Scientist: The target is the head-tail adaptor protein from Acidobacteriota, possibly one domain of it: MSEAKRKEREAEAEETRTIAGRRFRRQGGGAWVDTAYQPAQATVNVRRGSEQFRALVADTPELRSIANAFSGEVIVVWQGRAYRIR

The starting nanobody, numbered sequentially like the target, is: QVQLQESGGGLVQAGGSLRLSCAASGSIISDYNMGWYRQAPGKLRELVAAIFTDGNLEYADSVKGRFTISRDNAKNTVYLQMNSLKAEDTAVYYCNALPFRGANAPRYWGQGTQVTVSS

Here is the predicted structure of the unmutated complex.
């Protein structure tokens, strides 16, 4: 089996998604986490439907697409910040 | 660093159509998330449409069903087809680009093209 084929099988065994140029892995508990997220990074918590959320996605179509692609908690790394959208 | 030049704006009657073009140079647009924004006098700039490197699209609710974003990688150009134009679509339209995986990079902007919809 080629190395490329083996790696594809390993990736298929992990639940991952790519949305708007960011790659996410599903964690226990159902949250989706940007693979670039570092555990020590502080998160900015943003609730869907809030004024903060509307301001965040108004000019950032990538974050809008990501928030719409997932129904639950998602952590995305964007412009040097980790956003926890819930 | 990408340079962007918009064209295709002008005066059009309500109900009419225009096609905006955004010609890119200095980089290949397939490496960028591309978008169209607009700004009317006295209003904040707002997203109109975006096309991502993977081909997925986003539209403002106000233009869905009327506007279509597309790109032609061979011509290094992004388009905005605007149909069923309304007076409220009057604005300066800006093309922009954000590098794929360049989440820390600023967006690159064109100089804008005026669209005026007469009633």
């Amino acid at each position: 089996m080629s190395e490329a084929k083996r790696k594809e099988r390993e990736a298929e065994a992990e639940e991952t998604r790519t949305i708007a140029g960011r790659r996410f892995r599903r964690q226990g508990g159902g949250a989706w986490v940007d693979t670039a997220y570092q555990p020590a990074q502080a998160t900015v918590n943003v609730r869907r439907g809030s004024e903060q959320f509307r301001a965040l996605v108004a000019d950032t179509p990538e974050l809008r697409s990501i928030a719409n692609a997932f129904s639950g908690e998602v952590i995305v790394v964007w412009q040097g910040r980790a956003y926890r959208i819930r | 660093q990408v340079q962007l030049q918009e064209s295709g704006g002008g005066l059009v009657q309500a109900g009419g159509s225009l096609r905006l073009s955004c010609a890119a140079s200095g980089s290949i647009i397939s490496d960028y998330n591309m978008g169209w924004y607009r700004q009317a006098p006295g209003k904040l700039r707002e997203l109109v449409a975006a096309i991502f490197t993977d081909g997925n699209l986003e539209y403002a609710d106000s233009v869905k069903g009327r506007f279509t974003i597309s790109r032609d990688n061979a011509k290094n150009t992004v388009y905005l087809q605007m149909n069923s134009l309304k007076a409220e679509d009057t604005a300066v339209y800006y093309c922009n680009a954000l590098p794929f995986r360049g989440a820390n990079a600023p967006r690159y902007w064109g100089q804008g093209t005026q669209v005026t919809v007469s009633s």

Colleague: All structures and binding outcomes here come from computed predictions, not measurements.

Scientist: The first trial is Ala105His, in the binder's CDR3. What happens?

Colleague: Predicted binding is about the same, so the starting design remains the reference. Ala105 hydrogen-bonds through its backbone to target Gln79, whereas histidine only grazes that residue. Elsewhere, the backbone of binder Tyr59 gains a hydrogen bond to target Arg64.

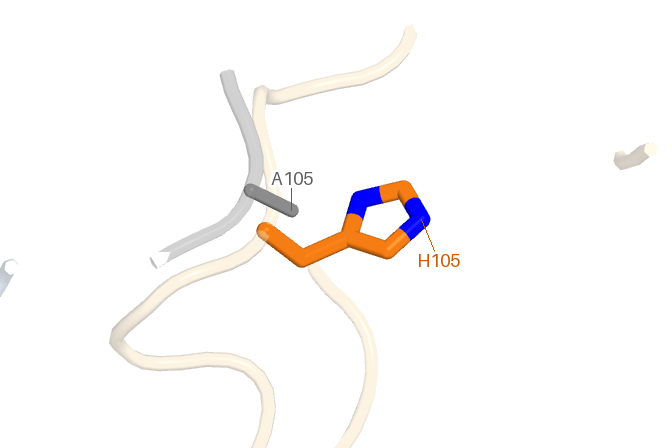
Ala105His has no target residue near enough to draw; close-ups show old side chains in gray, new ones in orange and target residues in blue. In every panel, a dashed line is a polar contact in that particular model; the text goes by what most predictions agree on, which may be fewer bonds.

Scientist: What about Asp54Glu, in CDR2?

Colleague: It is predicted to improve binding and becomes the reference. Aspartate hardly reaches target Ala20. Glutamate lies against Thr18, Ile19 and Ala20 and hydrogen-bonds to the backbone of Ala20 and Gly21. The extra methylene probably brings the carboxylate within reach of that loop, outweighing the loss of a salt bridge between binder Asp61 and target Arg64.

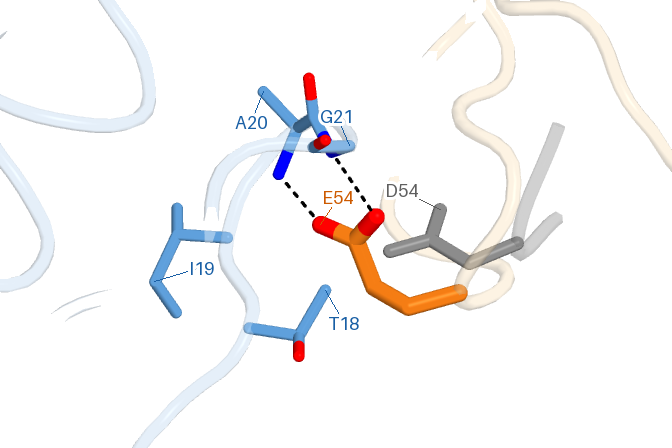
Asp54Glu with target Thr18, Ile19, Ala20 and Gly21.

Scientist: And Ala103Pro/Ala105His, both in CDR3?

Colleague: The pair is level with the reference by the score and is not kept. Pro103 adds contact with target Val77, and both positions retain their backbone hydrogen bonds to Gln79. Since those bonds use the main chain, there may be some freedom in the side chains.

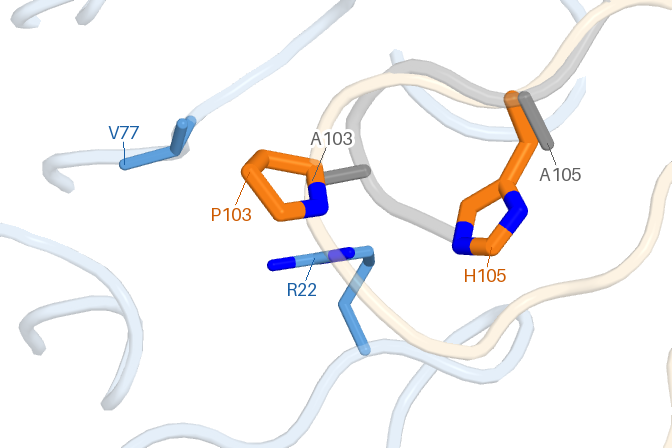
Ala103Pro/Ala105His with target Arg22 and Val77.

Scientist: How does Ala105Leu fare?

Colleague: It is computed to be roughly neutral, and alanine stays. The backbone hydrogen bond to target Gln79 gives way to a glancing contact. Neither histidine nor leucine seems to find a useful surface here.

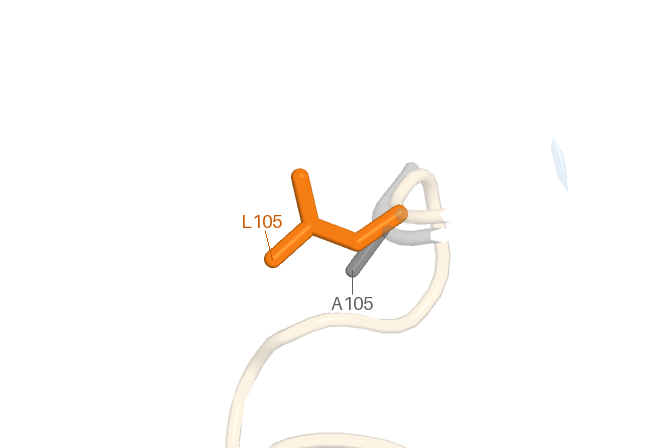
Ala105Leu, with no target residue near enough to draw.

Scientist: Next is Asn33Trp/Glu54Ser/Leu98Trp, with a change in each CDR.

Colleague: That is predicted to impair binding severely, and the variant cannot be placed reliably on the target. In the reference, Asn33 hydrogen-bonds to target Glu62 and the Ala20 backbone, Glu54 holds the Ala20 loop, and Leu98 rests against Trp78. The tryptophans may crowd the interface and serine may fall short, but their effects cannot be separated.

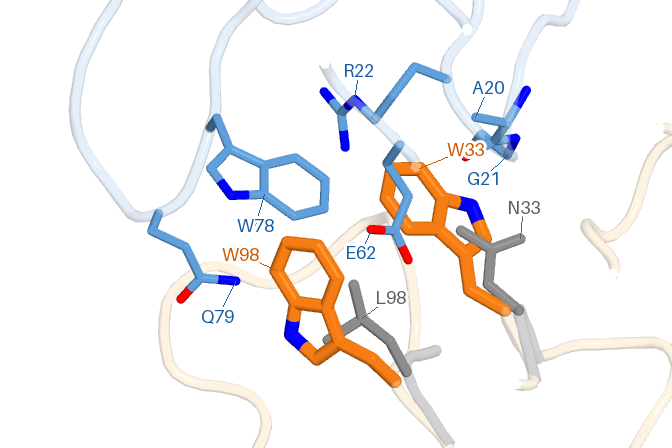
Asn33Trp and Leu98Trp overlaid on the reference pose, with target Ala20, Gly21, Arg22, Glu62, Trp78 and Gln79.

Scientist: What do Phe100Gln/Arg107Leu do in CDR3?

Colleague: They are far inferior by the score, with no dependable binding geometry. In the reference, Phe100 covers target Gly21 and Arg107 forms a salt bridge with Glu62, on a target helix. Leucine cannot supply that charge, and glutamine makes a nonpolar contact polar. Either could contribute.

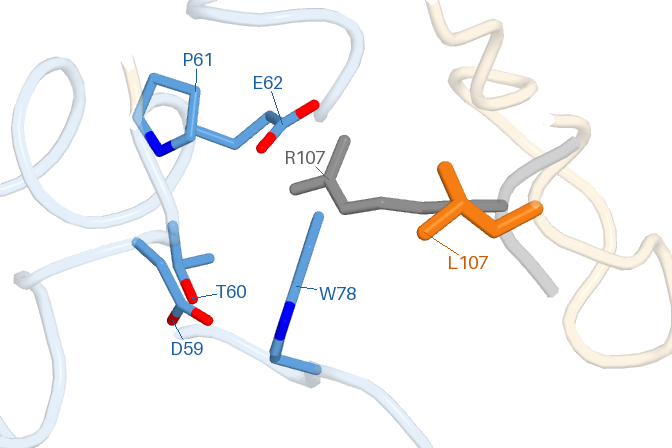
Arg107Leu overlaid on the reference pose, with target Asp59, Thr60, Pro61, Glu62 and Trp78.

Scientist: Then Glu58Leu/Phe100Leu/Asn104Leu, across CDR2 and CDR3?

Colleague: The combination is computed to be favorable, and all three leucines enter the reference. Leu58 keeps contact with target Pro61 and Arg64 but leaves Ser65. Leu100 still covers Gly21. Leu104 stays against Gln79 but lacks asparagine's hydrogen bond to the Gly80 backbone, and binder Ala103 loses its main-chain bond to Gln79. These contacts do not explain the gain, and this trial alone cannot credit any one leucine.

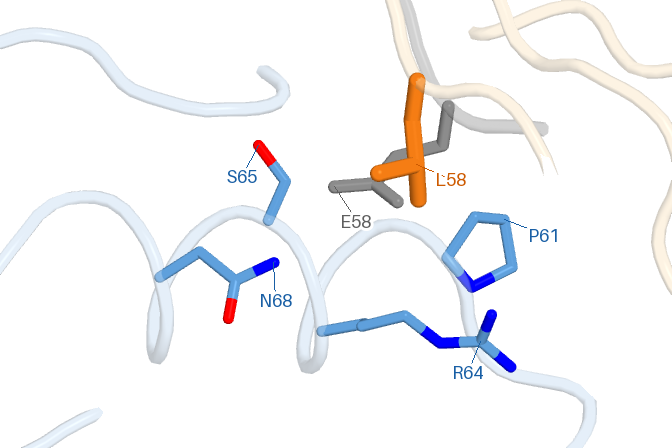
Glu58Leu with target Pro61, Arg64, Ser65 and Asn68.

Scientist: What if phenylalanine returns, with Leu100Phe?

Colleague: The reversal is inferior by the score, so leucine stays. Both side chains touch target Gly21, and phenylalanine even restores the bond between binder Ala103 and target Gln79. This isolates a preference for leucine over phenylalanine. Perhaps the smaller side chain fits this loop more easily, though the contacts do not show why.

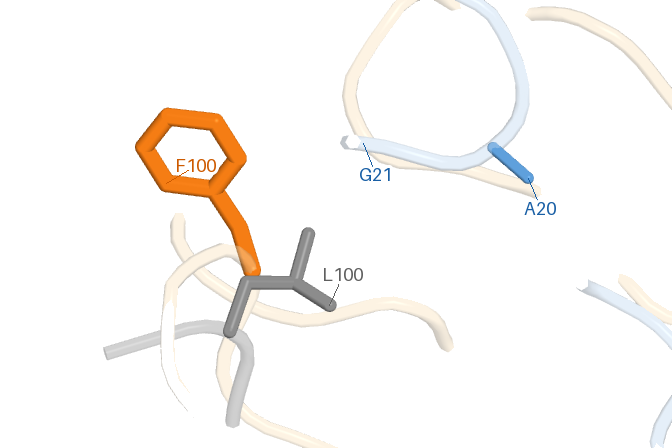
Leu100Phe with target Ala20 and Gly21.

Scientist: How about Asn33Gly/Glu54Asp/Leu98Met?

Colleague: This set is computed to be strongly unfavorable, and its placement is uncertain. Glycine removes the amide that bonds to target Ala20 and Glu62, aspartate shortens the reach to the Ala20 loop, and methionine replaces the leucine against Trp78. Aspartate was inferior by the score earlier, but it need not explain the whole loss.

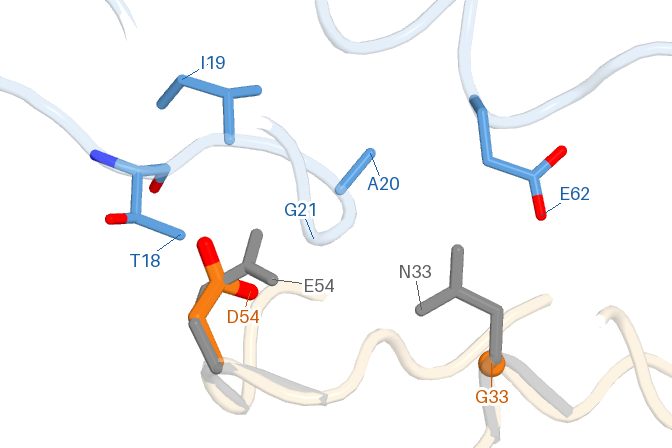
Glu54Asp and Asn33Gly overlaid on the reference pose, with target Thr18, Ile19, Ala20, Gly21 and Glu62.

Scientist: And Leu58Glu, restoring the starting residue?

Colleague: Predicted binding is essentially unchanged, and the reference keeps leucine. Both residues touch target Pro61. Glutamate also reaches Ser65 and replaces leucine's contact with Arg64 by a salt bridge. An exposed ion pair may gain little over its interactions with water. The tie suggests position 58 contributed little to the three-leucine gain.

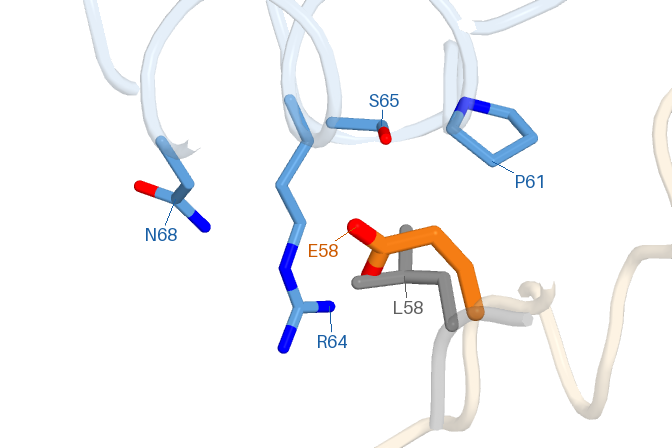
Leu58Glu with target Pro61, Arg64, Ser65 and Asn68.

Scientist: What comes of Asn33Leu/Arg107Lys?

Colleague: A large impairment of binding is predicted, and no trustworthy pose emerges. Both original residues engage target Glu62. Leucine is close to asparagine in size but its side chain cannot hydrogen-bond, while lysine keeps the charge without arginine's reach or broad bonding group. The trial does not say which matters more.

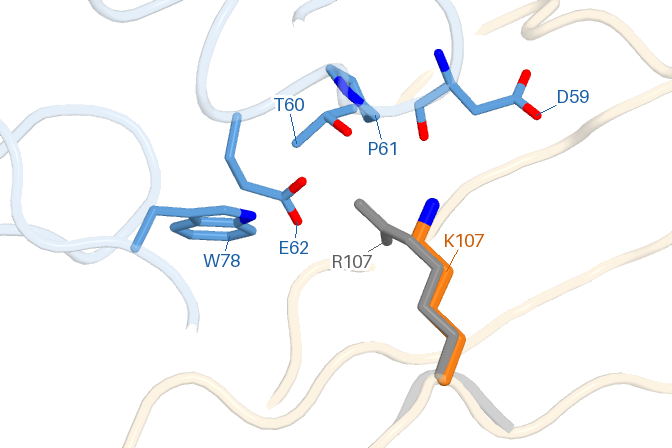
Arg107Lys overlaid on the reference pose, with target Asp59, Thr60, Pro61, Glu62 and Trp78.

Scientist: Now Asn33Ser/Phe52Met/Arg107Lys, which includes a CDR2 position.

Colleague: By the score it is greatly inferior, again without a reliable pose. In the reference, Phe52 spans target Ala20, Pro61, Glu62 and Ser65, linking loop and helix. Methionine lacks its flat ring, and serine is shorter than asparagine. With lysine added, three contacts around Glu62 are altered together, so none can be singled out.

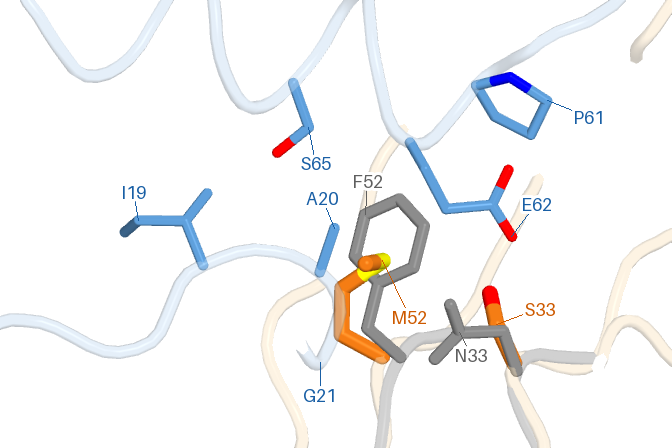
Phe52Met and Asn33Ser overlaid on the reference pose, with target Ile19, Ala20, Gly21, Pro61, Glu62 and Ser65.

Scientist: What does Asn33Asp do alone?

Colleague: It is predicted to impair binding sharply. Aspartate still touches target Glu62, but loses asparagine's hydrogen bonds to it and to the Ala20 backbone, and brings two negative charges together. Binder Glu54 also loses contact with Thr18 and Ile19. Since the shape hardly differs, the likely cause is replacing a hydrogen-bond donor with a repelling charge.

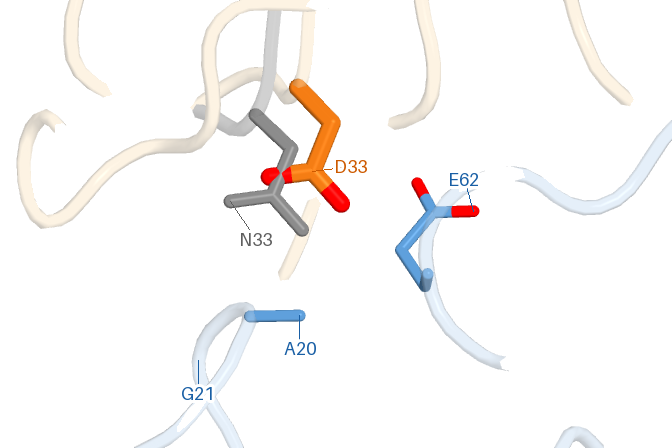
Asn33Asp with target Ala20, Gly21 and Glu62.

Scientist: And Glu54Tyr?

Colleague: Tyrosine is computed to be highly unfavorable, leaving the binder's position unresolved. Glutamate runs along target Thr18 and Ile19 and bonds to the backbone of Ala20 and Gly21. A rigid ring probably cannot reproduce that fit. Taken with aspartate, this suggests that both reach and a carboxylate tip matter.

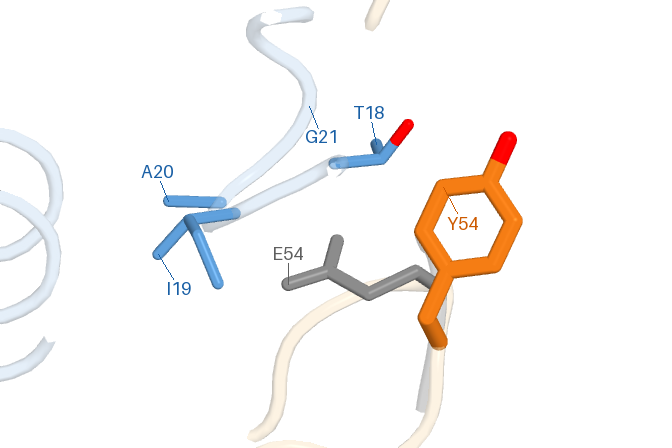
Glu54Tyr with target Thr18, Ile19, Ala20 and Gly21.

Scientist: How does Leu58Trp compare?

Colleague: It is much inferior by the score. Leucine sits against target Pro61 and Arg64, while tryptophan finds no lasting contact and the binder shifts its pose. A position that accepts both leucine and glutamate may tolerate different polarities yet have little room for bulk.

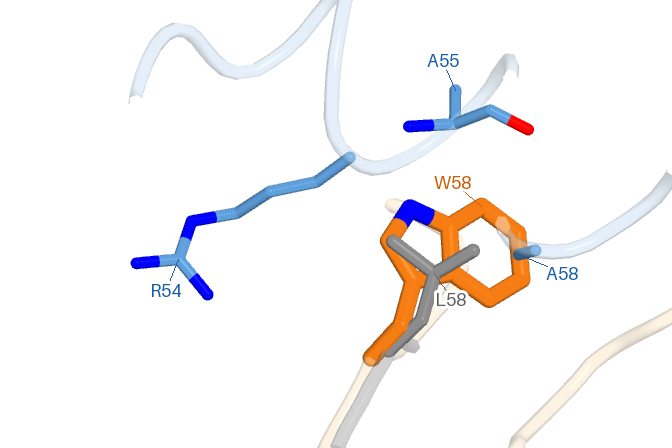
Leu58Trp, with the old binder overlaid on the new pose, near target Arg54, Ala55 and Ala58.

Scientist: What about Leu98Ile/Leu100Pro, in CDR3?

Colleague: Together they are predicted to improve binding, and both join the reference. Ile98 keeps the contact with target Trp78. Pro100 still covers Gly21 and adds a hydrogen bond from its backbone to Arg22. Binder Gly102 also gains main-chain bonds with Gln79 and Gly80. Proline and the beta-branched isoleucine may hold CDR3 in a suitable shape, but the credit belongs to the pair.

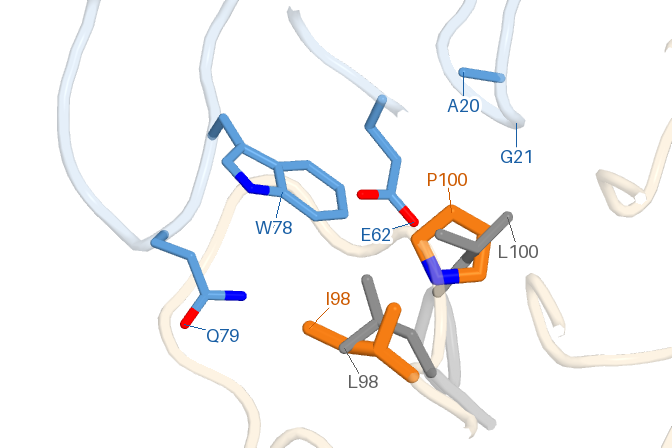
Leu100Pro and Leu98Ile with target Ala20, Gly21, Glu62, Trp78 and Gln79.

Scientist: And Pro100Arg/Gly102Tyr/Ala103Leu, in the same loop?

Colleague: These are computed to be very unfavorable and are not kept. Arg100 retains the contacts with target Gly21 and Arg22. Leu103, where alanine only brushed Gln79 and Gly80, reaches Ala36 and bonds to the Gln79 backbone. But Tyr102 loses glycine's main-chain bonds without finding a stable partner, and the pose moves. The loop may depend on proline's constraint or glycine's freedom to bend, though no change is isolated.

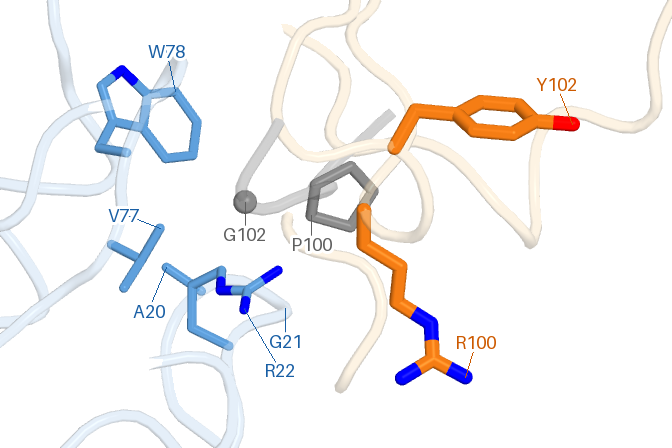
Pro100Arg and Gly102Tyr with target Ala20, Gly21, Arg22, Val77 and Trp78.

Scientist: Which design comes out best overall?

Colleague: The one carrying Asp54Glu/Glu58Leu/Leu98Ile/Phe100Pro/Asn104Leu. It is far superior to the start by the score, and its interface is predicted with confidence.

Its sequence is: QVQLQESGGGLVQAGGSLRLSCAASGSIISDYNMGWYRQAPGKLRELVAAIFTEGNLLYADSVKGRFTISRDNAKNTVYLQMNSLKAEDTAVYYCNAIPPRGALAPRYWGQGTQVTVSS

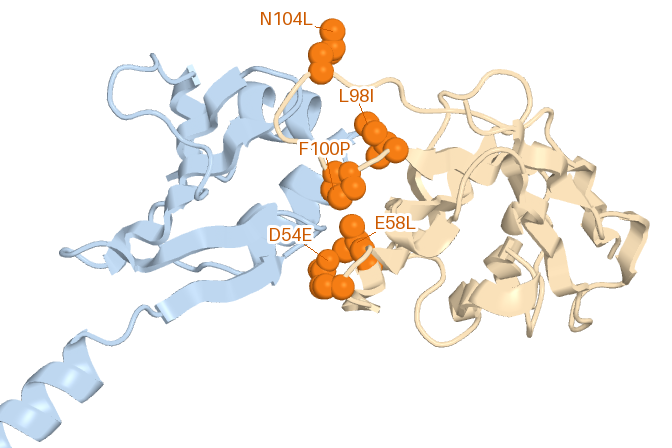
The final complex, with the target pale blue, the binder pale orange and side chains that differ from the start as orange spheres.

Scientist: So what does this target want from a binder?

Colleague: The predictions favor engaging three patches. At the target helix, they favor a neutral hydrogen-bond donor, binder Asn33, beside Glu62. The best design also keeps Arg107 for the salt bridge and aromatic Phe52 across helix and loop, though neither is tested alone. Binder Leu47 and Ala50 meet target Pro61, Tyr37 bonds to the Asp59 backbone, and position 58 takes leucine or glutamate.

At the target's Ala20 loop, they favor glutamate at binder position 54, long enough to reach the backbone, and a compact nonpolar residue at 100, with proline doing best when paired with Ile98. Around target Trp78 to Gly80, the favored design sets Ile98 against the ring and Leu104 against Gln79, with backbone bonds from Gly102 and Ala105. Larger side chains at 105 bring no predicted gain.

The predictions argue against a negative charge at binder position 33, aspartate or tyrosine at 54, tryptophan at 58, phenylalanine at 100, and adding bulk at 100, 102 and 103 together.